Designing a minibinder against a bacterial alpha/beta hydrolase

How does a small protein grip a surface built largely from loops? Exposed backbone groups and polar side chains are already well served by water, and a binder must repay the cost of displacing it. That is the problem at this site on an alpha/beta hydrolase from Paucilactobacillus nenjiangensis, the target of our 75-residue minibinder. All structures here are computed, and every effect comes from a model's assessment of the interface rather than from measurement.

Target sequence: MNNEHISYTPGTSNAPVIMLHGTGGDENDLLPIANVLFPEQPKIGIRGRLMEQGLTRYFAHHPDGSFDQTSLENETQWLLATIAEVIETYQLDDESVTVLGYSNGANMALYAALTGRTFFKTAILLHPMLVSDDFSDDIADDVNLWASYGDNDPIVTPENFASLVSEAEKRYFNLSTFKSNMGHAITKEEILDAAQWLHSQQ

Starting binder: MELTEEDLRELERKLQEFVDSIDMEEIDFAELQDKLNDYLDELLDDDDDDDDFVMMEIPVKDKDGKTYYLQVIHG

Each variant is compared with its parent, the best design so far. Changes are always in the binder.

Binder Q33, in helix 2, hydrogen bonds to the backbone of target G24 and lies against G24 and L55. Does Q33Y make the binder stick better?

Prediction: No, modelled binding is worse, and Q33 stays. The variant cannot be placed reliably on the target. A rigid ring may be unable to reproduce the slender amide's approach to the backbone.

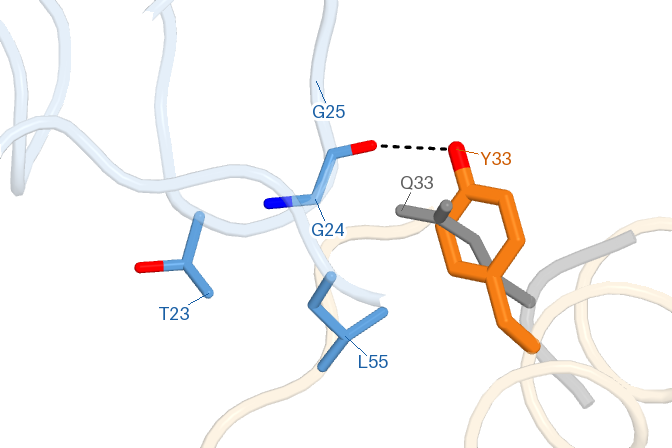
Q33Y near target T23, G24, G25 and L55, with the old side chain gray, the new one orange and target residues blue. The close-ups each come from a single predicted structure, whose polar contacts are dashed; only those that persist from model to model count as bonds in the text.

In strand 1, binder M55 touches target D29, L30, Y102 and I186 and pairs with the I186 backbone. Binder E57 rests against target Y102 and H184 and hydrogen bonds to S103 and H184. True or false: M55Q with E57A favors binding.

Prediction: False; the pair is expected to disfavor binding and is dropped. No dependable arrangement emerges. Making a greasy contact polar could hurt, as could removing the carboxylate's hydrogen bonds, but we cannot separate the effects.

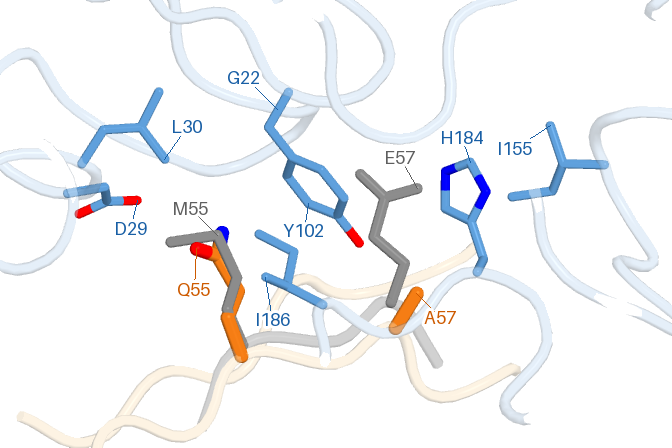
M55Q and E57A with target D29, L30, Y102, H184 and I186.

Binder E5, in helix 1, hydrogen bonds to target N181, touches N181 and M182, and sits near the similarly charged E189. Binder I73, in strand 4, meets target D29. Gain, loss or no change from E5N with I73V?

Prediction: Gain, and this becomes the parent. Binder N5 keeps the N181 bond and M182 contact and adds a hydrogen bond to target E189, while binder V73 only grazes D29. Relief of charge repulsion is plausible, though neither change is tested alone.

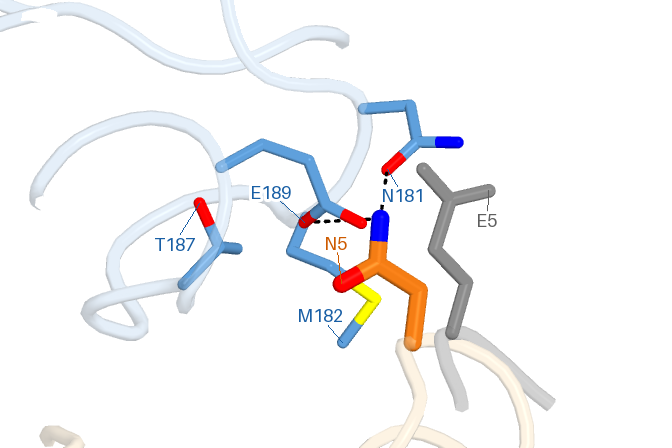
E5N with target N181, M182, T187 and E189.

Return to binder M55, which spans target D29, L30, Y102 and I186. Would we regret ordering M55I?

Prediction: Not really; computed binding is about the same, and the parent stays. Isoleucine holds Y102, I186 and the backbone bond but gives up D29 and L30, while binder V73 settles against D29. Methionine's longer reach appears dispensable.

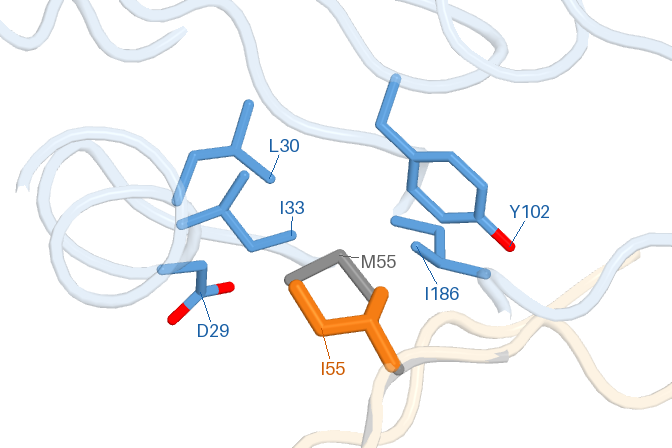
M55I with target D29, L30, I33, Y102 and I186.

Binder Y68, in strand 3, leans on target Q53. Binder Q71, in strand 4, touches target G22 and Y102, hydrogen bonds to D29 and the G22 backbone, and pairs its own backbone with that of T23. Does Y68H with Q71K tighten the grip?

Prediction: No, modelled binding is far worse, and both are discarded. The binder's placement becomes uncertain. Lysine might seem suited to an aspartate, but it probably cannot match the amide's bonding geometry. The smaller ring at 68 may also contribute.

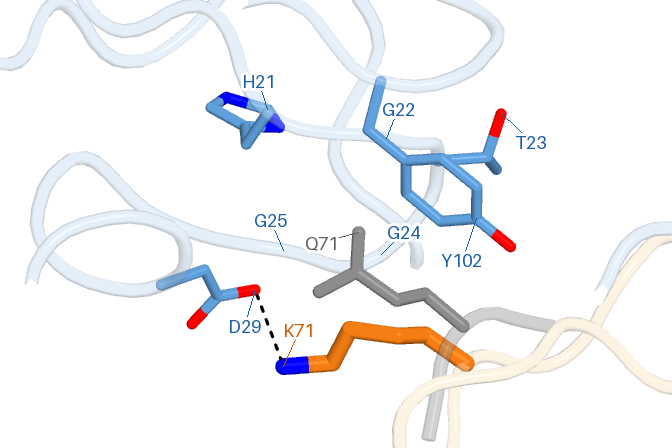
Q71K with target G22, T23, D29 and Y102.

Binder L70 sits in a loop against target L55. True or false: L70P favors binding.

Prediction: True, and P70 is carried forward. Proline still meets L55, while binder Q71 loses its contact with target Y102. The contacts do not explain the gain; perhaps proline's restricted backbone holds the loop in a useful shape.

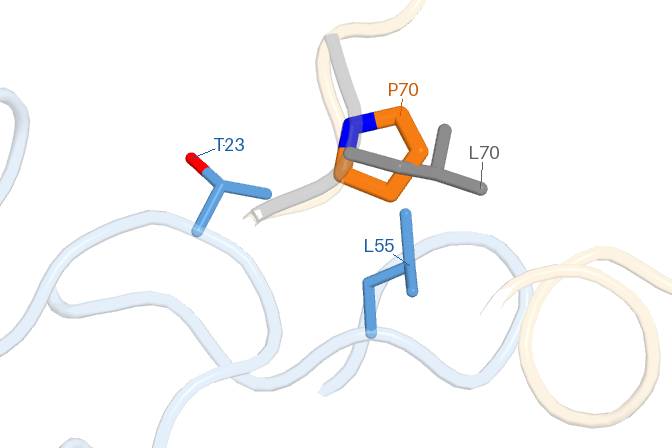
L70P with target T23 and L55.

In this parent, binder N5 hydrogen bonds to target N181 and touches M182, and binder P70 rests on target L55. Gain, loss or no change from N5H with P70R?

Prediction: Loss, a large one, so the parent stands. There is no trustworthy model of the complex. Arginine would free the loop and bring charge beside a leucine, and histidine may fit poorly by N181; either could be responsible.

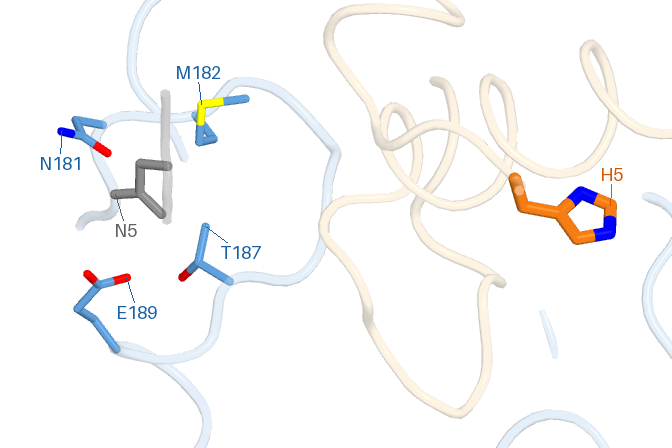
N5H laid onto the parent's pose, with target N181, M182, T187 and E189.

Binder Y69, a loop residue, lies against target I155. Is Y69W an order we would regret?

Prediction: Probably; computed binding gets far worse, and tyrosine stays. The variant finds no convincing position, so contacts cannot tell us why. The larger ring may be hard to accommodate in this particular parent.

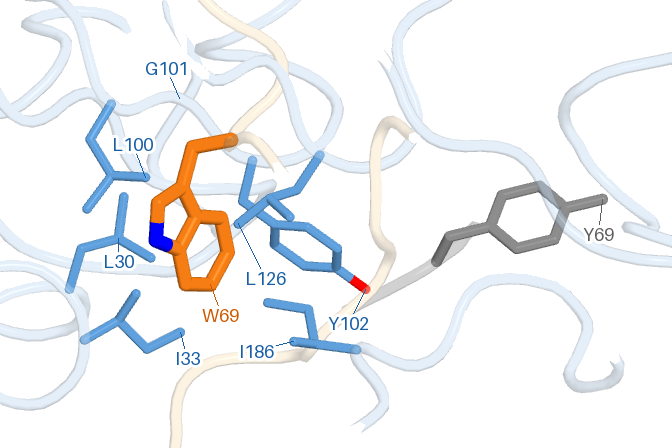
Y69W laid onto the parent's pose, with target L30, I33, L100, G101, Y102, L126 and I186.

Binder M55 still reaches target D29, L30, Y102 and I186, and binder Y68 touches target Q53. Does M55I with Y68W make the binder hold on better?

Prediction: Yes, modelled binding improves, and both are kept. Binder I55 retains Y102, I186 and the backbone bond, and W68 covers target E52 as well as Q53. Binder F53, Q71 and V73 gain contacts with target I191, Y102 and D29, respectively. Since M55I alone is neutral in an earlier parent, the broad indole is the likelier contributor, but it is never tested alone.

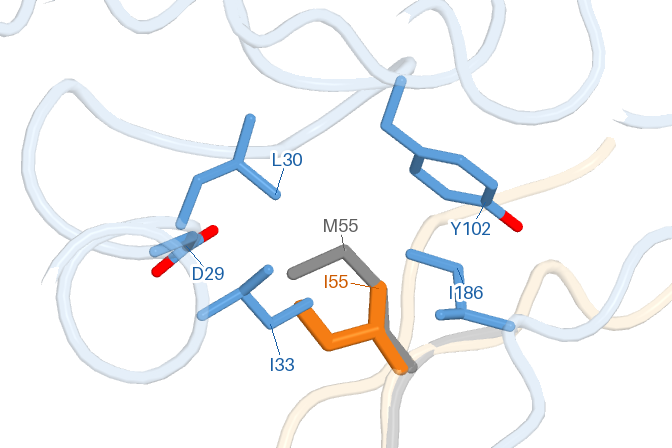
M55I among target D29, L30, I33, Y102 and I186.

Binder F29, in helix 2, contacts target Q53 and L55. True or false: F29P would favor binding.

Prediction: True, giving a new parent. Proline preserves those contacts, binder A30 gains a backbone-to-backbone hydrogen bond with target Q53, and binder W68 reaches target L55. Proline often suits the start of a helix, and here it may position the neighboring backbone for pairing.

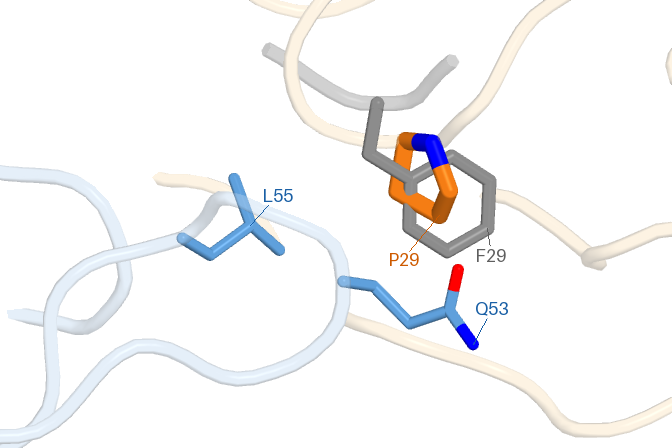
F29P with target Q53 and L55.

Binder K66, in strand 3, only brushes target H61, H62 and G65. Gain, loss or no change from K66L?

Prediction: A large loss, and K66 stays. Leucine contacts target Q53, and the binder shifts on the target. A greasy side chain here may encourage a poorer arrangement, so light contact does not guarantee that a position is free to vary.

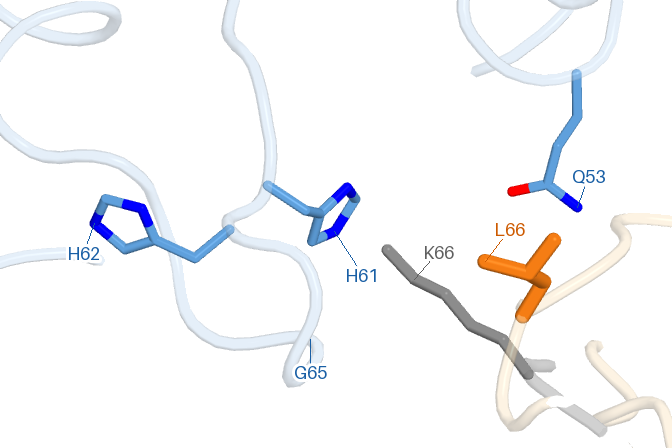
K66L with target Q53, H61, H62 and G65.

Binder Q71 still bonds to target G22, T23 and D29 and touches Y102. Would we regret ordering Q71K by itself?

Prediction: Probably; expected binding is far worse, and glutamine is retained. Again the complex has no reliable arrangement. Lysine alone is enough to do the damage, presumably because it cannot replace an amide that both donates and accepts hydrogen bonds. The effect of the earlier Y68H remains unknown.

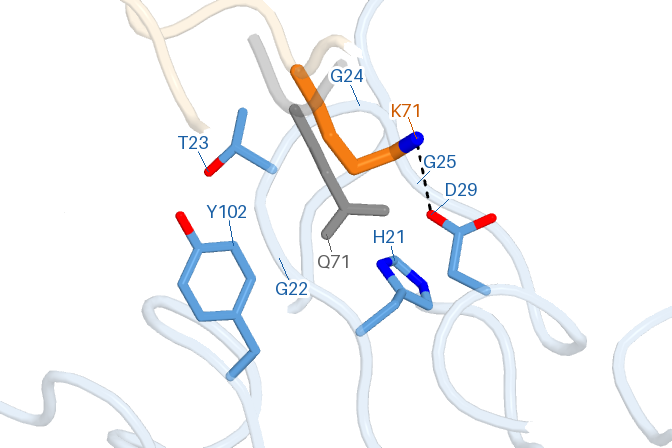
Q71K beside target H21 through G25, D29 and Y102.

Binder N5 now bonds to target N181 and E189 and touches M182, while binder V73 meets target D29. Does restoring the starting residues, with N5E and V73I, improve the grip?

Prediction: No, modelled binding stays roughly where it is, and the parent remains. Binder E5 keeps N181 and M182 without the E189 bond, and I73 meets D29. Binder L8 moves from target T187 to M182, and binder F53 gains target P32. The earlier advantage of N5 with V73 seems to depend on context, so charge repulsion is at most part of the explanation.

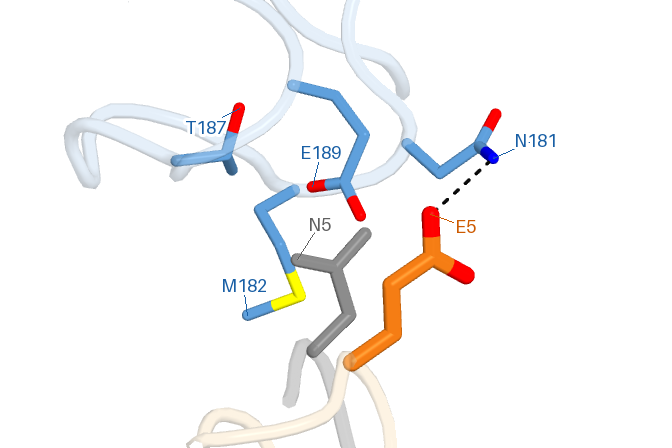
N5E with target N181, M182, T187 and E189.

Binder I55 sits against target Y102 and I186 and pairs with the I186 backbone. True or false: I55V favors binding.

Prediction: False; computed binding is essentially unaffected, and I55 stays. Valine makes the same contacts. This suggests that a modest hydrophobic side chain on a paired strand is sufficient.

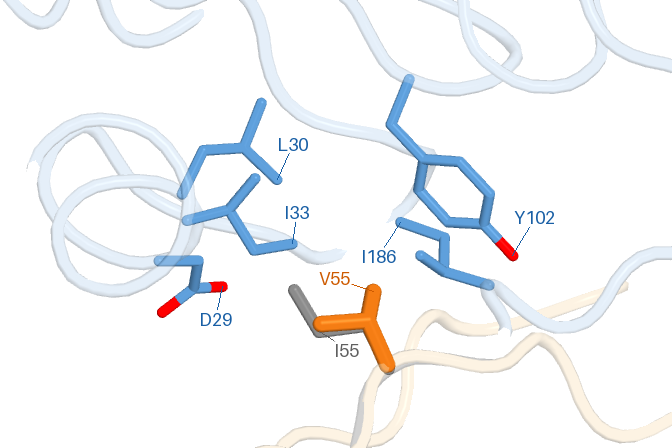
I55V with target D29, L30, I33, Y102 and I186.

Binder V73 rests against target D29. Gain, loss or no change from V73A?

Prediction: No appreciable change, so valine remains. Alanine has no persistent contact with the target, which implies that this nonpolar touch on an aspartate contributes little.

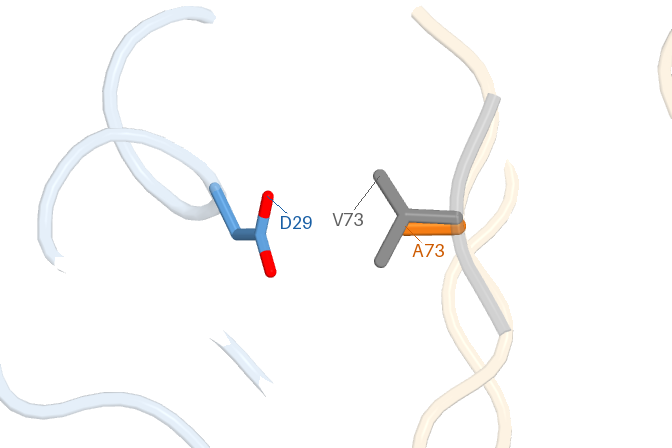
V73A with target D29.

Binder E2, in the opening loop, forms a salt bridge with target K188. Binder A30, in helix 2, touches target G54 and L55 and pairs with the Q53 backbone. Would we regret ordering E2N with A30G?

Prediction: No, modelled binding improves, and both are adopted. Binder N2 merely skims K188, and G30 keeps only the backbone bond. Meanwhile, binder M1, D28 and F53 gain contacts with target I191, Q53 and P32, respectively. A small resettling may outweigh the lost interactions, but neither change can claim the credit alone.

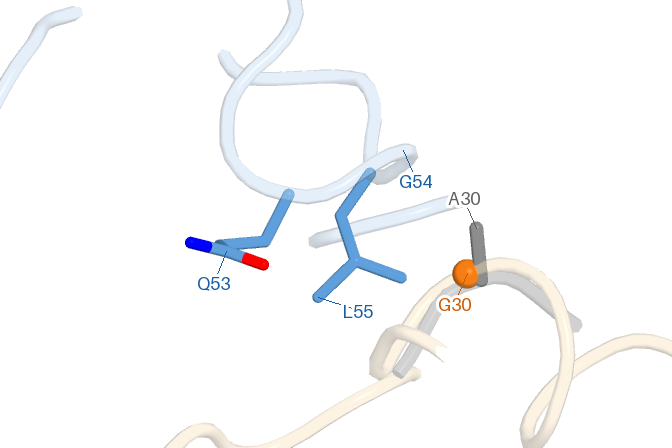
A30G with target Q53, G54 and L55.

Binder Y69 still lies against target I155. In this parent, does Y69W make the binder stick better?

Prediction: No, expected binding stays about level, and Y69 is kept. Tryptophan touches target P154 as well as I155, with no evident benefit. The same change is very costly earlier, so the intervening changes may have made the larger ring easier to accommodate.

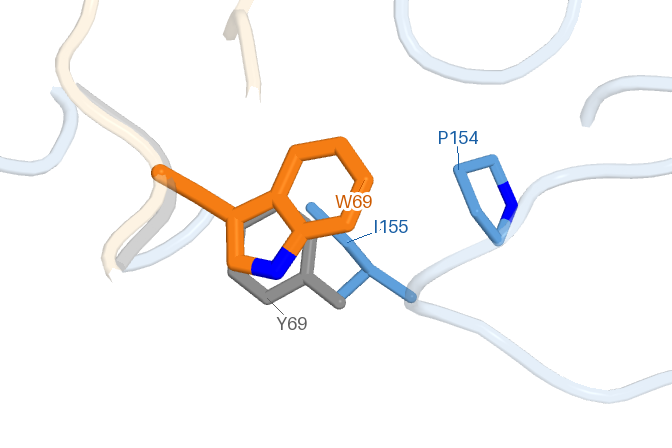
Y69W with target P154 and I155.

The best design overall carries E2N, E5N, F29P, A30G, M55I, Y68W, L70P and I73V. It is predicted to bind far better than the start, and its interface is modelled with confidence.

Final binder: MNLTNEDLRELERKLQEFVDSIDMEEIDPGELQDKLNDYLDELLDDDDDDDDFVIMEIPVKDKDGKTWYPQVVHG

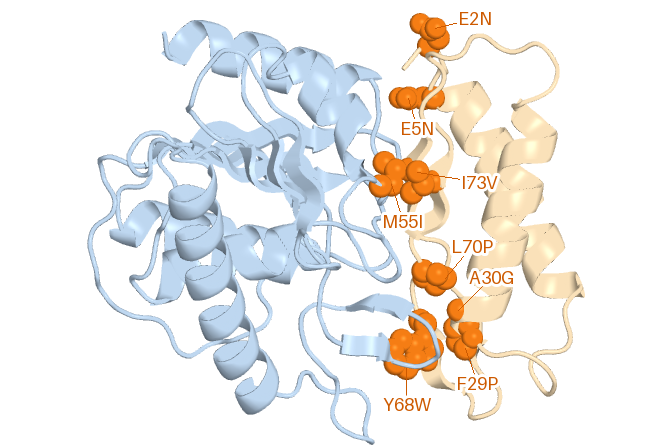
The final complex, with the target pale blue, the binder pale orange and side chains that differ from the start as orange spheres.

What, then, does this target want? The predictions favor precise polar partners for its loop from G22 to G24. Binder Q71 has the clearest support, bonding to that loop and to target D29, and binder Q33 supplies another amide. Beside them, the models favor a strand paired with target I186, with methionine, isoleucine or valine at binder position 55. Binder E57 bonds to target S103 and H184 and seems worth keeping, though its contribution is not isolated.

Around target Q53 and L55, the predictions favor proline at binder positions 29 and 70. Binder W68 and G30 also sit there in the best design, each having arrived with a second change. Binder Y69 gives target I155 an aromatic partner, and binder N5 and R9 offer hydrogen bonds to target N181. Position 5 can also take glutamate in a later parent, and position 73 tolerates a smaller side chain.

The predictions argue against lysine at binder position 71, leucine at 66 and tyrosine at 33, and against the pairs M55Q with E57A and N5H with P70R. Tryptophan at 69 is neutral at best. Overall, they favor preserving the hydrogen bonds to the target's backbone and judging each change in the parent that will carry it.